The target is a YugN-like family protein from Brevibacillus.

Target sequence: MVIKETGIGSKEVLLADLDHIMSELGFVRWAWDYNHATYDCKFDDKNSTYYLRVQANAVEGKLEDPHTLLQLEEPYMGKQVFPHGLDYDAPIPDAVVQAARRKLQVLSDKLQQLADKTGVH

Starting minibinder sequence: GETIEQYFRREFAELEREFRRRGATEAFLARSRAHFATFLALMRRQRAPPGAYKVDFRALAIFLRQEAENQ

A model of the two together, with the target as the first chain:
Amino acid sequence: MVIKETGIGSKEVLLADLDHIMSELGFVRWAWDYNHATYDCKFDDKNSTYYLRVQANAVEGKLEDPHTLLQLEEPYMGKQVFPHGLDYDAPIPDAVVQAARRKLQVLSDKLQQLADKTGVH
Amino acid sequence: GETIEQYFRREFAELEREFRRRGATEAFLARSRAHFATFLALMRRQRAPPGAYKVDFRALAIFLRQEAENQ
Repeated sequence: MVIKETGIGSKEVLLADLDHIMSELGFVRWAWDYNHATYDCKFDDKNSTYYLRVQANAVEGKLEDPHTLLQLEEPYMGKQVFPHGLDYDAPIPDAVVQAARRKLQVLSDKLQQLADKTGVH
Repeated sequence: GETIEQYFRREFAELEREFRRRGATEAFLARSRAHFATFLALMRRQRAPPGAYKVDFRALAIFLRQEAENQ
């Protein structure tokens, strides 16, 4: 499910800054090429695992350069169907969605504070 | 142009050739194809961004490569 109205989509941020913020928030980054980074945050609920996913795409530069400018997509969430990926249509418990939204609010606030300080929006 | 499903079928065909070159058993290849079929079935019934499925396919490929080393 796409999580709308987070204030995160289309935000621009340097790779080094995003890595720092995301690490503090419990996201793990993995890159699948030089231009795309994925940040995953795991949520366990009973016998099911869900992931909150934030995609970051290089506007200019490569993921090997900490000064590369990334643009964020709208966050989305899915139920893990290991090893096949995520089921984006599976129902997600309200408590898990609320926990993900709280984490995204903190992310949005940190991105805004950084943008105010550096002029990157 | 190439559709997203055509892209994944081409990518999986490359992966299957890799496994054959490394001496993968027919049983492993059959399980790998079953995993890929499940991945495609999930993708076809959903309306997530295409980039999401590229991430999911890469994770599947990593899993299959790890399983190949255990065969």

Nothing here is measured: every structure and every effect on binding is a computed prediction.

## Step 1: H35S

If H35S is the only difference from the starting design, does predicted binding remain the same?

Result: No, it is predicted to decrease. In helix 2 of the binder, His35 rests against the target's loop residues Pro83 and His84 and hydrogen bonds to the latter. The much shorter serine only grazes target His84. Losing both the ring and its hydrogen bond probably outweighs a new bond from binder Gln46 to the backbone of target Leu86. The starting design remains the parent, the best design so far, on which the next step builds.

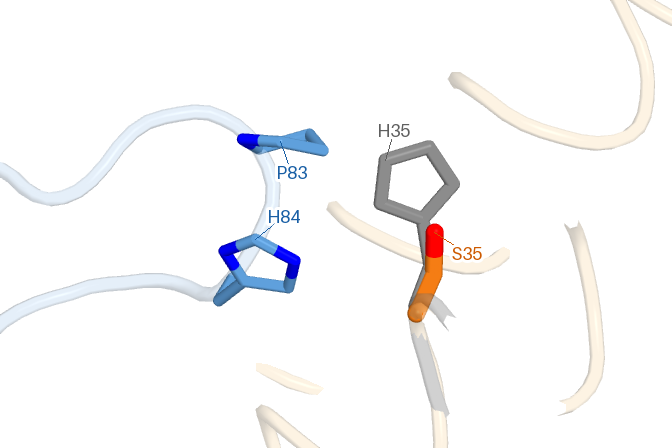
H35S beside target Pro83 and His84, with the old side chain in gray, the new one in orange and target residues in blue. Only one of the repeated predictions is pictured each time, with dashes for its possible hydrogen bonds; the discussion ignores those that don't recur across predictions.

## Step 2: F39R and D56Q

Is the variant with F39R and D56Q predicted to be the better binder?

Result: No, it is predicted to be far worse. In the parent, Phe39 in helix 2 just brushes target His84. Binder Asp56, in helix 3, forms a salt bridge with target Arg53, lies against target Gly85 and Tyr88, and hydrogen bonds to that tyrosine. The variant cannot be placed reliably on the target, so its contacts are unknown, and this step alone cannot divide the blame. Neither mutation is kept.

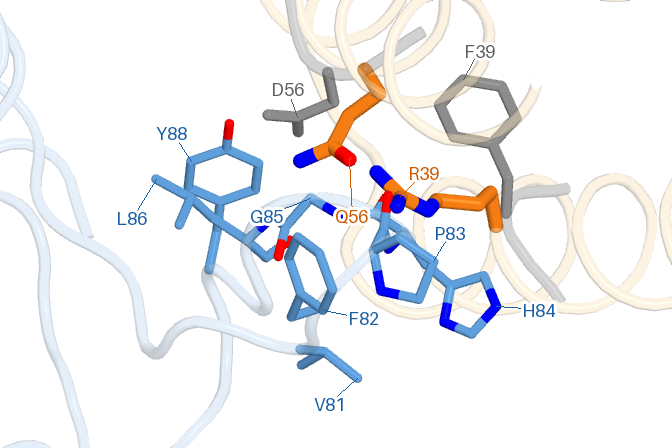
F39R and D56Q laid onto the parent's pose, with target residues Val81 through Leu86 and Tyr88.

## Step 3: D56Q

Suppose D56Q is introduced alone. What happens to predicted binding?

Result: Predicted binding falls sharply, and again no trustworthy complex emerges. Glutamine can still form hydrogen bonds, but it is longer than aspartate and has no negative charge to pair with target Arg53. The site appears to need that charge, the short reach, or both. D56Q is enough to account for the loss in step 2, although that does not show F39R to be harmless. The parent keeps Asp56.

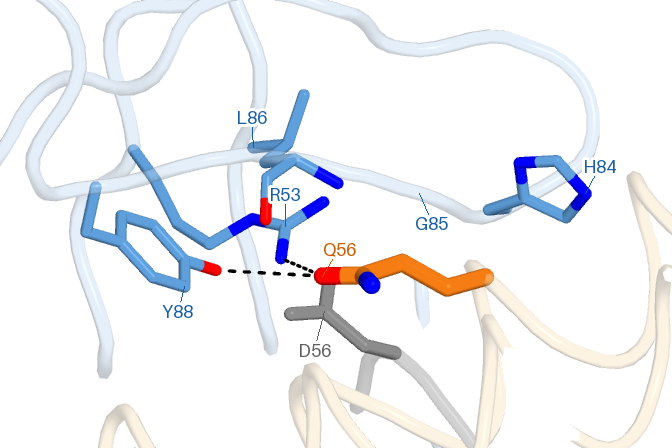
D56Q with target Arg53, His84, Gly85, Leu86 and Tyr88.

## Step 4: L60I and F63Y

What do L60I and F63Y do to predicted affinity for the target?

Result: They reduce the computed affinity. In binder helix 3, Leu60 touches target Pro83, and Phe63 covers target Phe82 and Pro83. Both replacements preserve these contacts, and the isoleucine also reaches target His84, so the contacts do not explain the loss. A beta-branched residue may suit the helix less well, or the tyrosine hydroxyl may sit poorly on a nonpolar patch. Both mutations are dropped.

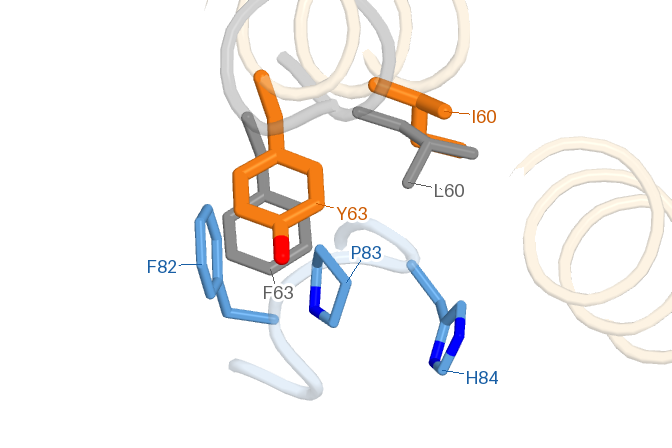
L60I and F63Y with target Phe82, Pro83 and His84.

## Step 5: R45L

Would R45L be expected to give a better binder than the parent?

Result: No, a far worse binder is predicted. Arg45, in binder helix 2, forms a salt bridge with target Asp87. With leucine there, the binder's position on the target becomes uncertain. A nonpolar side chain cannot replace the ion pair, which suggests that positive charge beside this acidic loop helps seat the binder. Arg45 stays.

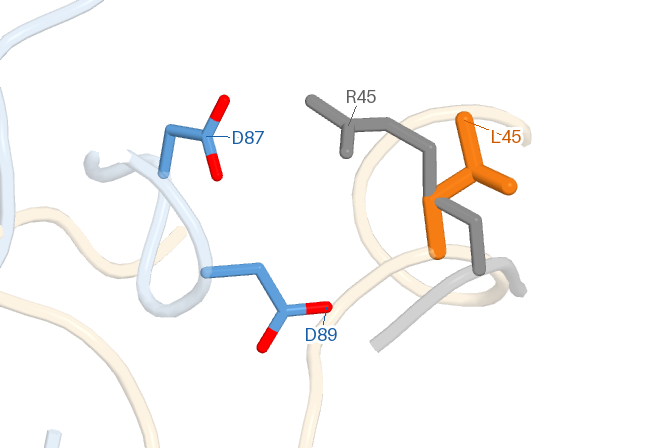
R45L laid onto the parent's pose, with target Asp87 and Asp89.

## Step 6: A59I and L60E

If A59I and L60E are the only differences from the parent, does modelled binding stay the same?

Result: No, it is predicted to decrease greatly. In binder helix 3, Ile59 rests on target Trp30, which alanine hardly reached, while Glu60 trades leucine's contact with target Pro83 for one with target His84. Binder His35 and Thr38 both lose their hold on that histidine, and gains at binder Gln46, Arg47 and Phe63 do not compensate. The glutamate may disturb packing along this loop, but its effect is not isolated. The parent is unchanged.

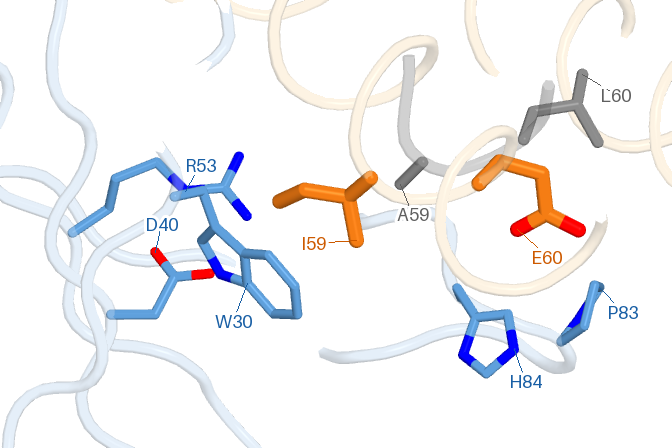
A59I and L60E with target Trp30, Asp40, Arg53, Pro83 and His84.

## Step 7: G51A

Is the G51A variant predicted to be the better binder?

Result: Yes, it is predicted to be better. Binder Gly51, in helix 3, has no lasting contact with the target, and alanine only skims target Glu73. Binder Lys54 also loses its packing against target Trp32, and binder Arg58 its hydrogen bond to that residue's backbone. The contacts therefore do not explain the gain, though alanine may steady the helix better than flexible glycine. G51A joins the parent.

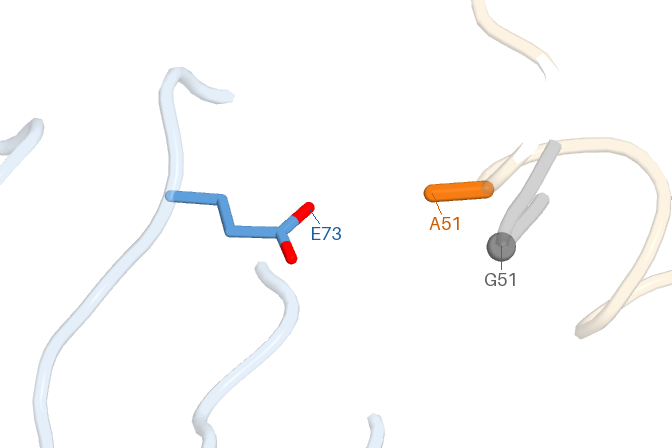
G51A with target Glu73.

## Step 8: A48G and D56E

Suppose A48G and D56E go in together. What happens to computed binding?

Result: Predicted binding drops steeply. The parent's loop residue Ala48 lies against target Tyr88. Its Asp56 retains the contacts described earlier and now also hydrogen bonds to the backbone of target Leu86. The variant has no dependable pose to compare. Glutamate keeps the charge but adds length, so together with D56Q this hints that aspartate's short reach matters. However, glycine removes a packing group and may loosen the loop, so either mutation could be responsible. Neither is retained.

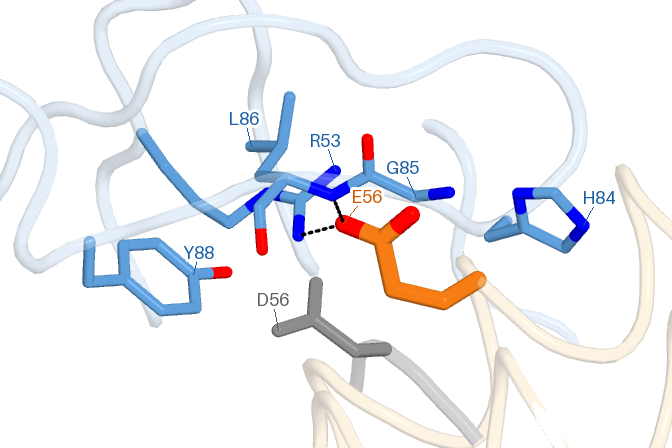
D56E with target Arg53, His84, Gly85, Leu86 and Tyr88.

## Step 9: A48F

What does A48F do to modelled affinity?

Result: It raises the predicted affinity. Where binder Ala48 meets only target Tyr88, phenylalanine extends from the loop to target Met1, Val2 and Tyr76 as well. The large ring probably fills a hydrophobic, partly aromatic patch that a methyl group leaves open. This seems to outweigh the packing lost between binder Pro49 and target Val2, and between binder Asp56 and target Tyr88. A48F is carried forward.

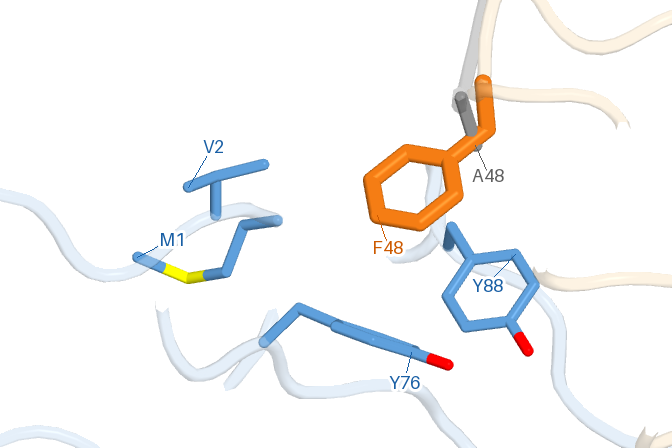
A48F with target Met1, Val2, Tyr76 and Tyr88.

## Step 10: R58L and A59R

Would R58L with A59R be expected to improve on the parent?

Result: Yes, a better binder is predicted. The pair moves a positive charge one place along helix 3. Binder Leu58 keeps arginine's contact with target Trp30 but gives up its packing and backbone hydrogen bond at target Trp32, both present in this parent. Binder Arg59 touches target Trp30 as alanine did, and adds a salt bridge to target Asp40, plus packing and a hydrogen bond with target Tyr51.

Elsewhere, binder Leu42, Gln46 and Ile62 gain contacts with target Val81, Leu86 and Trp30, respectively. The new polar partners plausibly offset the like charge of nearby target Arg53, but neither mutation is tested alone. Both enter the parent.

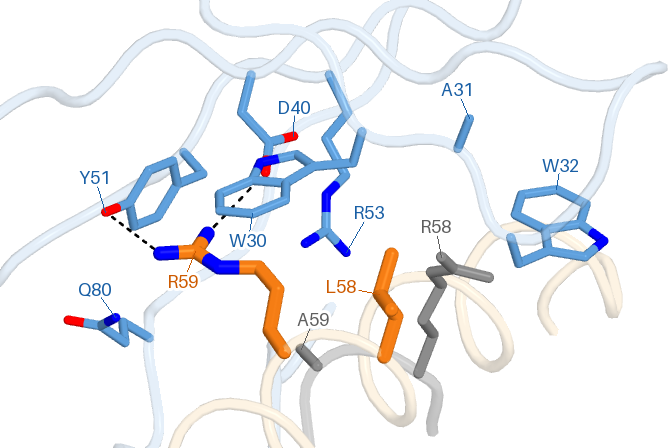
R58L and A59R with target residues including Trp30, Trp32, Asp40, Tyr51 and Arg53.

## Step 11: F39R and A51L

With F39R and A51L as the only changes, does predicted binding hold steady?

Result: No, it is predicted to decrease. Both binder positions start with only glancing contacts. Arg39 now hydrogen bonds to the target backbone at His84 and Leu86, and Leu51 presses on target Trp32, His36 and Gln55. Meanwhile, binder Leu42 leaves target Val81, and binder Gln46 exchanges its bonds to the backbone of target Leu86 and Tyr88 for one to target Asp87. The larger side chains may win their contacts by displacing more useful ones. Both mutations are discarded.

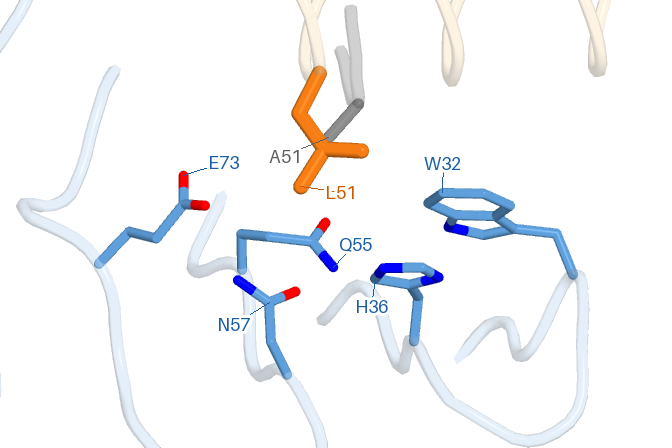
A51L with target Trp32, His36, Gln55, Asn57 and Glu73.

## Step 12: P50D

Is the P50D variant predicted to bind better than the parent?

Result: Yes, better binding is predicted. Neither proline nor aspartate at binder position 50 makes a persistent contact with the target, so the interface offers no direct explanation. The position lies at the beginning of helix 3, where a negative side chain can interact favorably with the helix dipole and exposed backbone amides. That may help the binder hold its shape. P50D is kept.

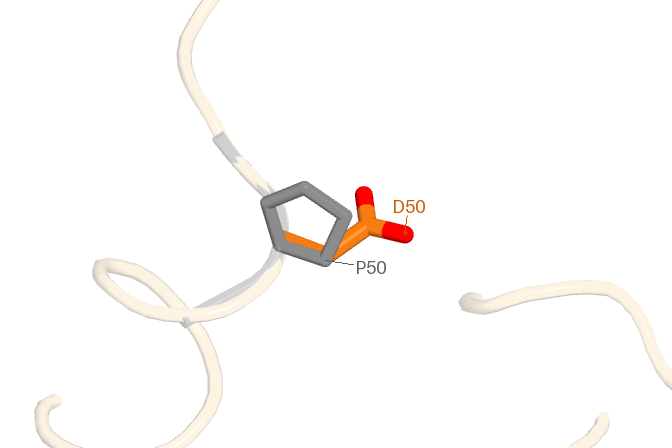
P50D, with no target residue near enough to be drawn.

## Step 13: F48A and A52S

Suppose F48A and A52S are introduced. How does modelled binding respond?

Result: Predicted binding decreases. Returning binder position 48 to alanine gives up target Val2 and Tyr76, leaving only target Tyr88. In helix 3, binder Ser52 retains alanine's packing on both tyrosines and hydrogen bonds to target Tyr76, while its backbone bond switches from target Tyr88 to Arg53. Binder Leu58 also slips off target Ala31. Step 9 points to the missing ring as a likely cause, though the serine's own effect is unknown. The parent stands.

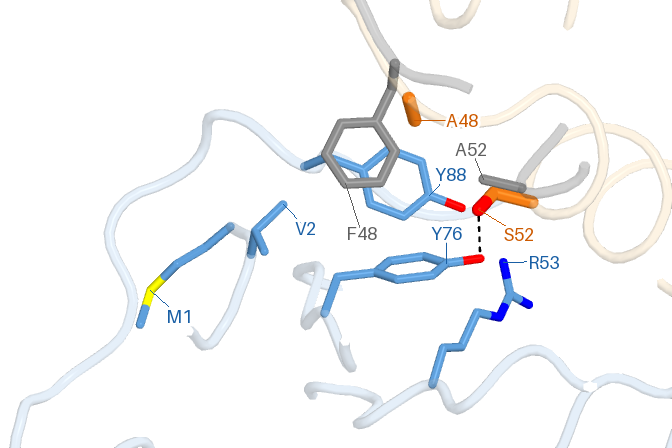
F48A and A52S with target Met1, Val2, Arg53, Tyr76 and Tyr88.

## Step 14: H35V and A52I

What do H35V and A52I do to computed affinity?

Result: They greatly reduce the predicted affinity. Binder Val35 loses all of histidine's contacts with target Pro83 and His84, echoing step 1. Binder Ile52 still meets target Tyr76 and Tyr88 and adds target Gln55, but its backbone no longer bonds to Tyr88. Binder Leu42 and Gln46 shift as in step 11, while binder Arg45 gains a salt bridge with target Asp89. The missing histidine probably contributes, and extra bulk at position 52 may add to the cost. Neither mutation is adopted.

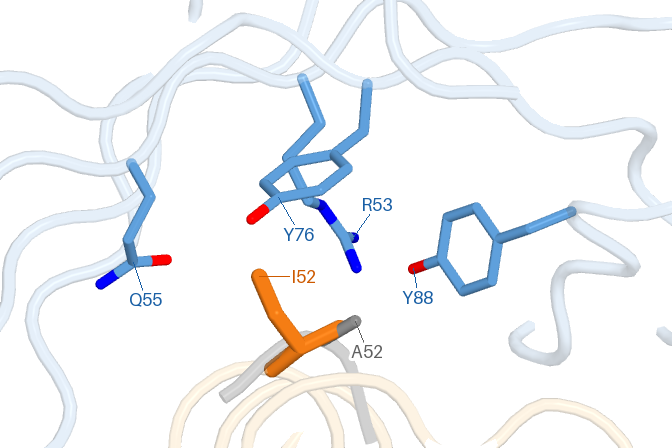
A52I with target Arg53, Gln55, Tyr76 and Tyr88.

## Step 15: L42H and K54E

Would L42H with K54E be expected to give a better binder?

Result: No, a much worse binder is predicted. Leu42, in binder helix 2, spans target Val81 and Asp87, whereas histidine meets only the valine. In helix 3, binder Glu54 lies on target Trp32 as lysine did. Among other shifts, binder Gln46 loses contacts with target Leu86 and Asp87, and binder Leu58 gains target Trp32 as binder Ala51 loses it. A polar ring may fit the leucine's site poorly, or the charge reversal may be costly, and this step cannot separate the two. Both are left out.

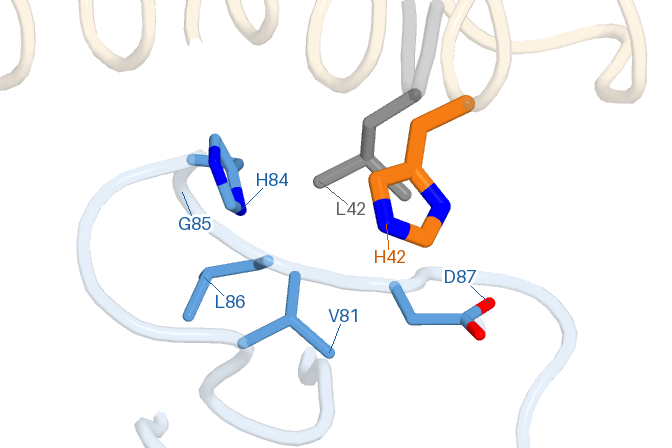
L42H with target Val81 and His84 through Asp87.

## Step 16: L42V and F48L

If only L42V and F48L distinguish a variant from the parent, is predicted binding the same?

Result: No, it is predicted to be far weaker. Binder Val42 loses target Val81 and Asp87 and scarcely reaches target Leu86. Binder Leu48 keeps target Tyr76 and Tyr88 but misses target Val2. Binder Tyr53 and Leu58 also lose packing, although the backbone of binder Ala52 gains a bond to target Arg53. Both replacements are hydrophobic, so size and shape probably matter at one or both sites. The parent is retained.

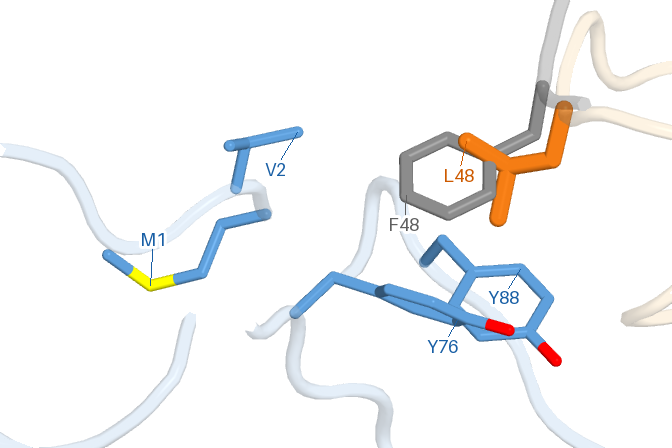
F48L with target Met1, Val2, Tyr76 and Tyr88.

## What the predictions favor

The best design carries A48F, P50D, G51A, R58L and A59R. It is predicted to bind far better than the starting design, with a confidently modelled interface.

Final sequence: GETIEQYFRREFAELEREFRRRGATEAFLARSRAHFATFLALMRRQRFPDAAYKVDFLRLAIFLRQEAENQ

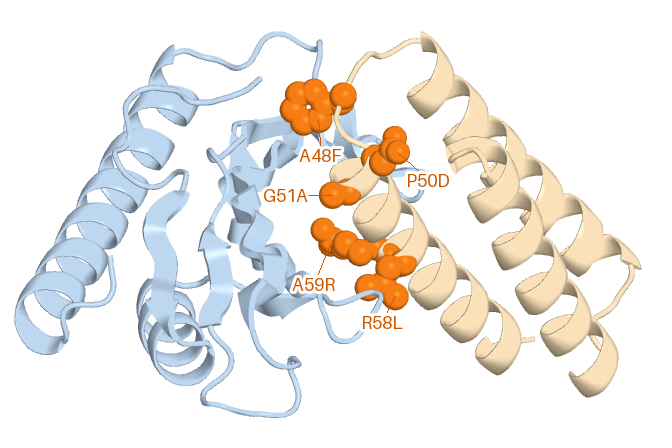
The whole final complex, with the target in pale blue, the binder in pale orange and side chains that differ from the start as orange spheres.

Along the target's stretch from Val81 to Tyr88, the predictions favor a binder with histidine at 35, leucine at 42 and 60, and phenylalanine at 63, with Thr38 and Gln46 adding contacts. They strongly favor a short, acidic Asp56 opposite target Arg53. They also prefer arginine to leucine at binder position 45, although its original salt bridge is absent from the final interface.

The target's Val2, Tyr76 and Tyr88 patch is best served by a large aromatic residue at binder position 48, with a small alanine at 52. Around target Trp30, the favored binder offers hydrophobic Val55, Leu58 and Ile62, together with Arg59 reaching target Asp40 and Tyr51. Binder Asp50 and Ala51 also help, possibly by supporting helix 3.

The predictions argue against serine at binder position 35, leucine at 45 and glutamine at 56. With less certainty, because the mutations come in pairs, they disfavor smaller or polar residues at 42, extra bulk at 51 and 52, and glutamate at 54, 56 or 60. Added contacts do not ensure better predicted binding, especially when existing ones along the target's Val81 to Tyr88 stretch are lost in exchange.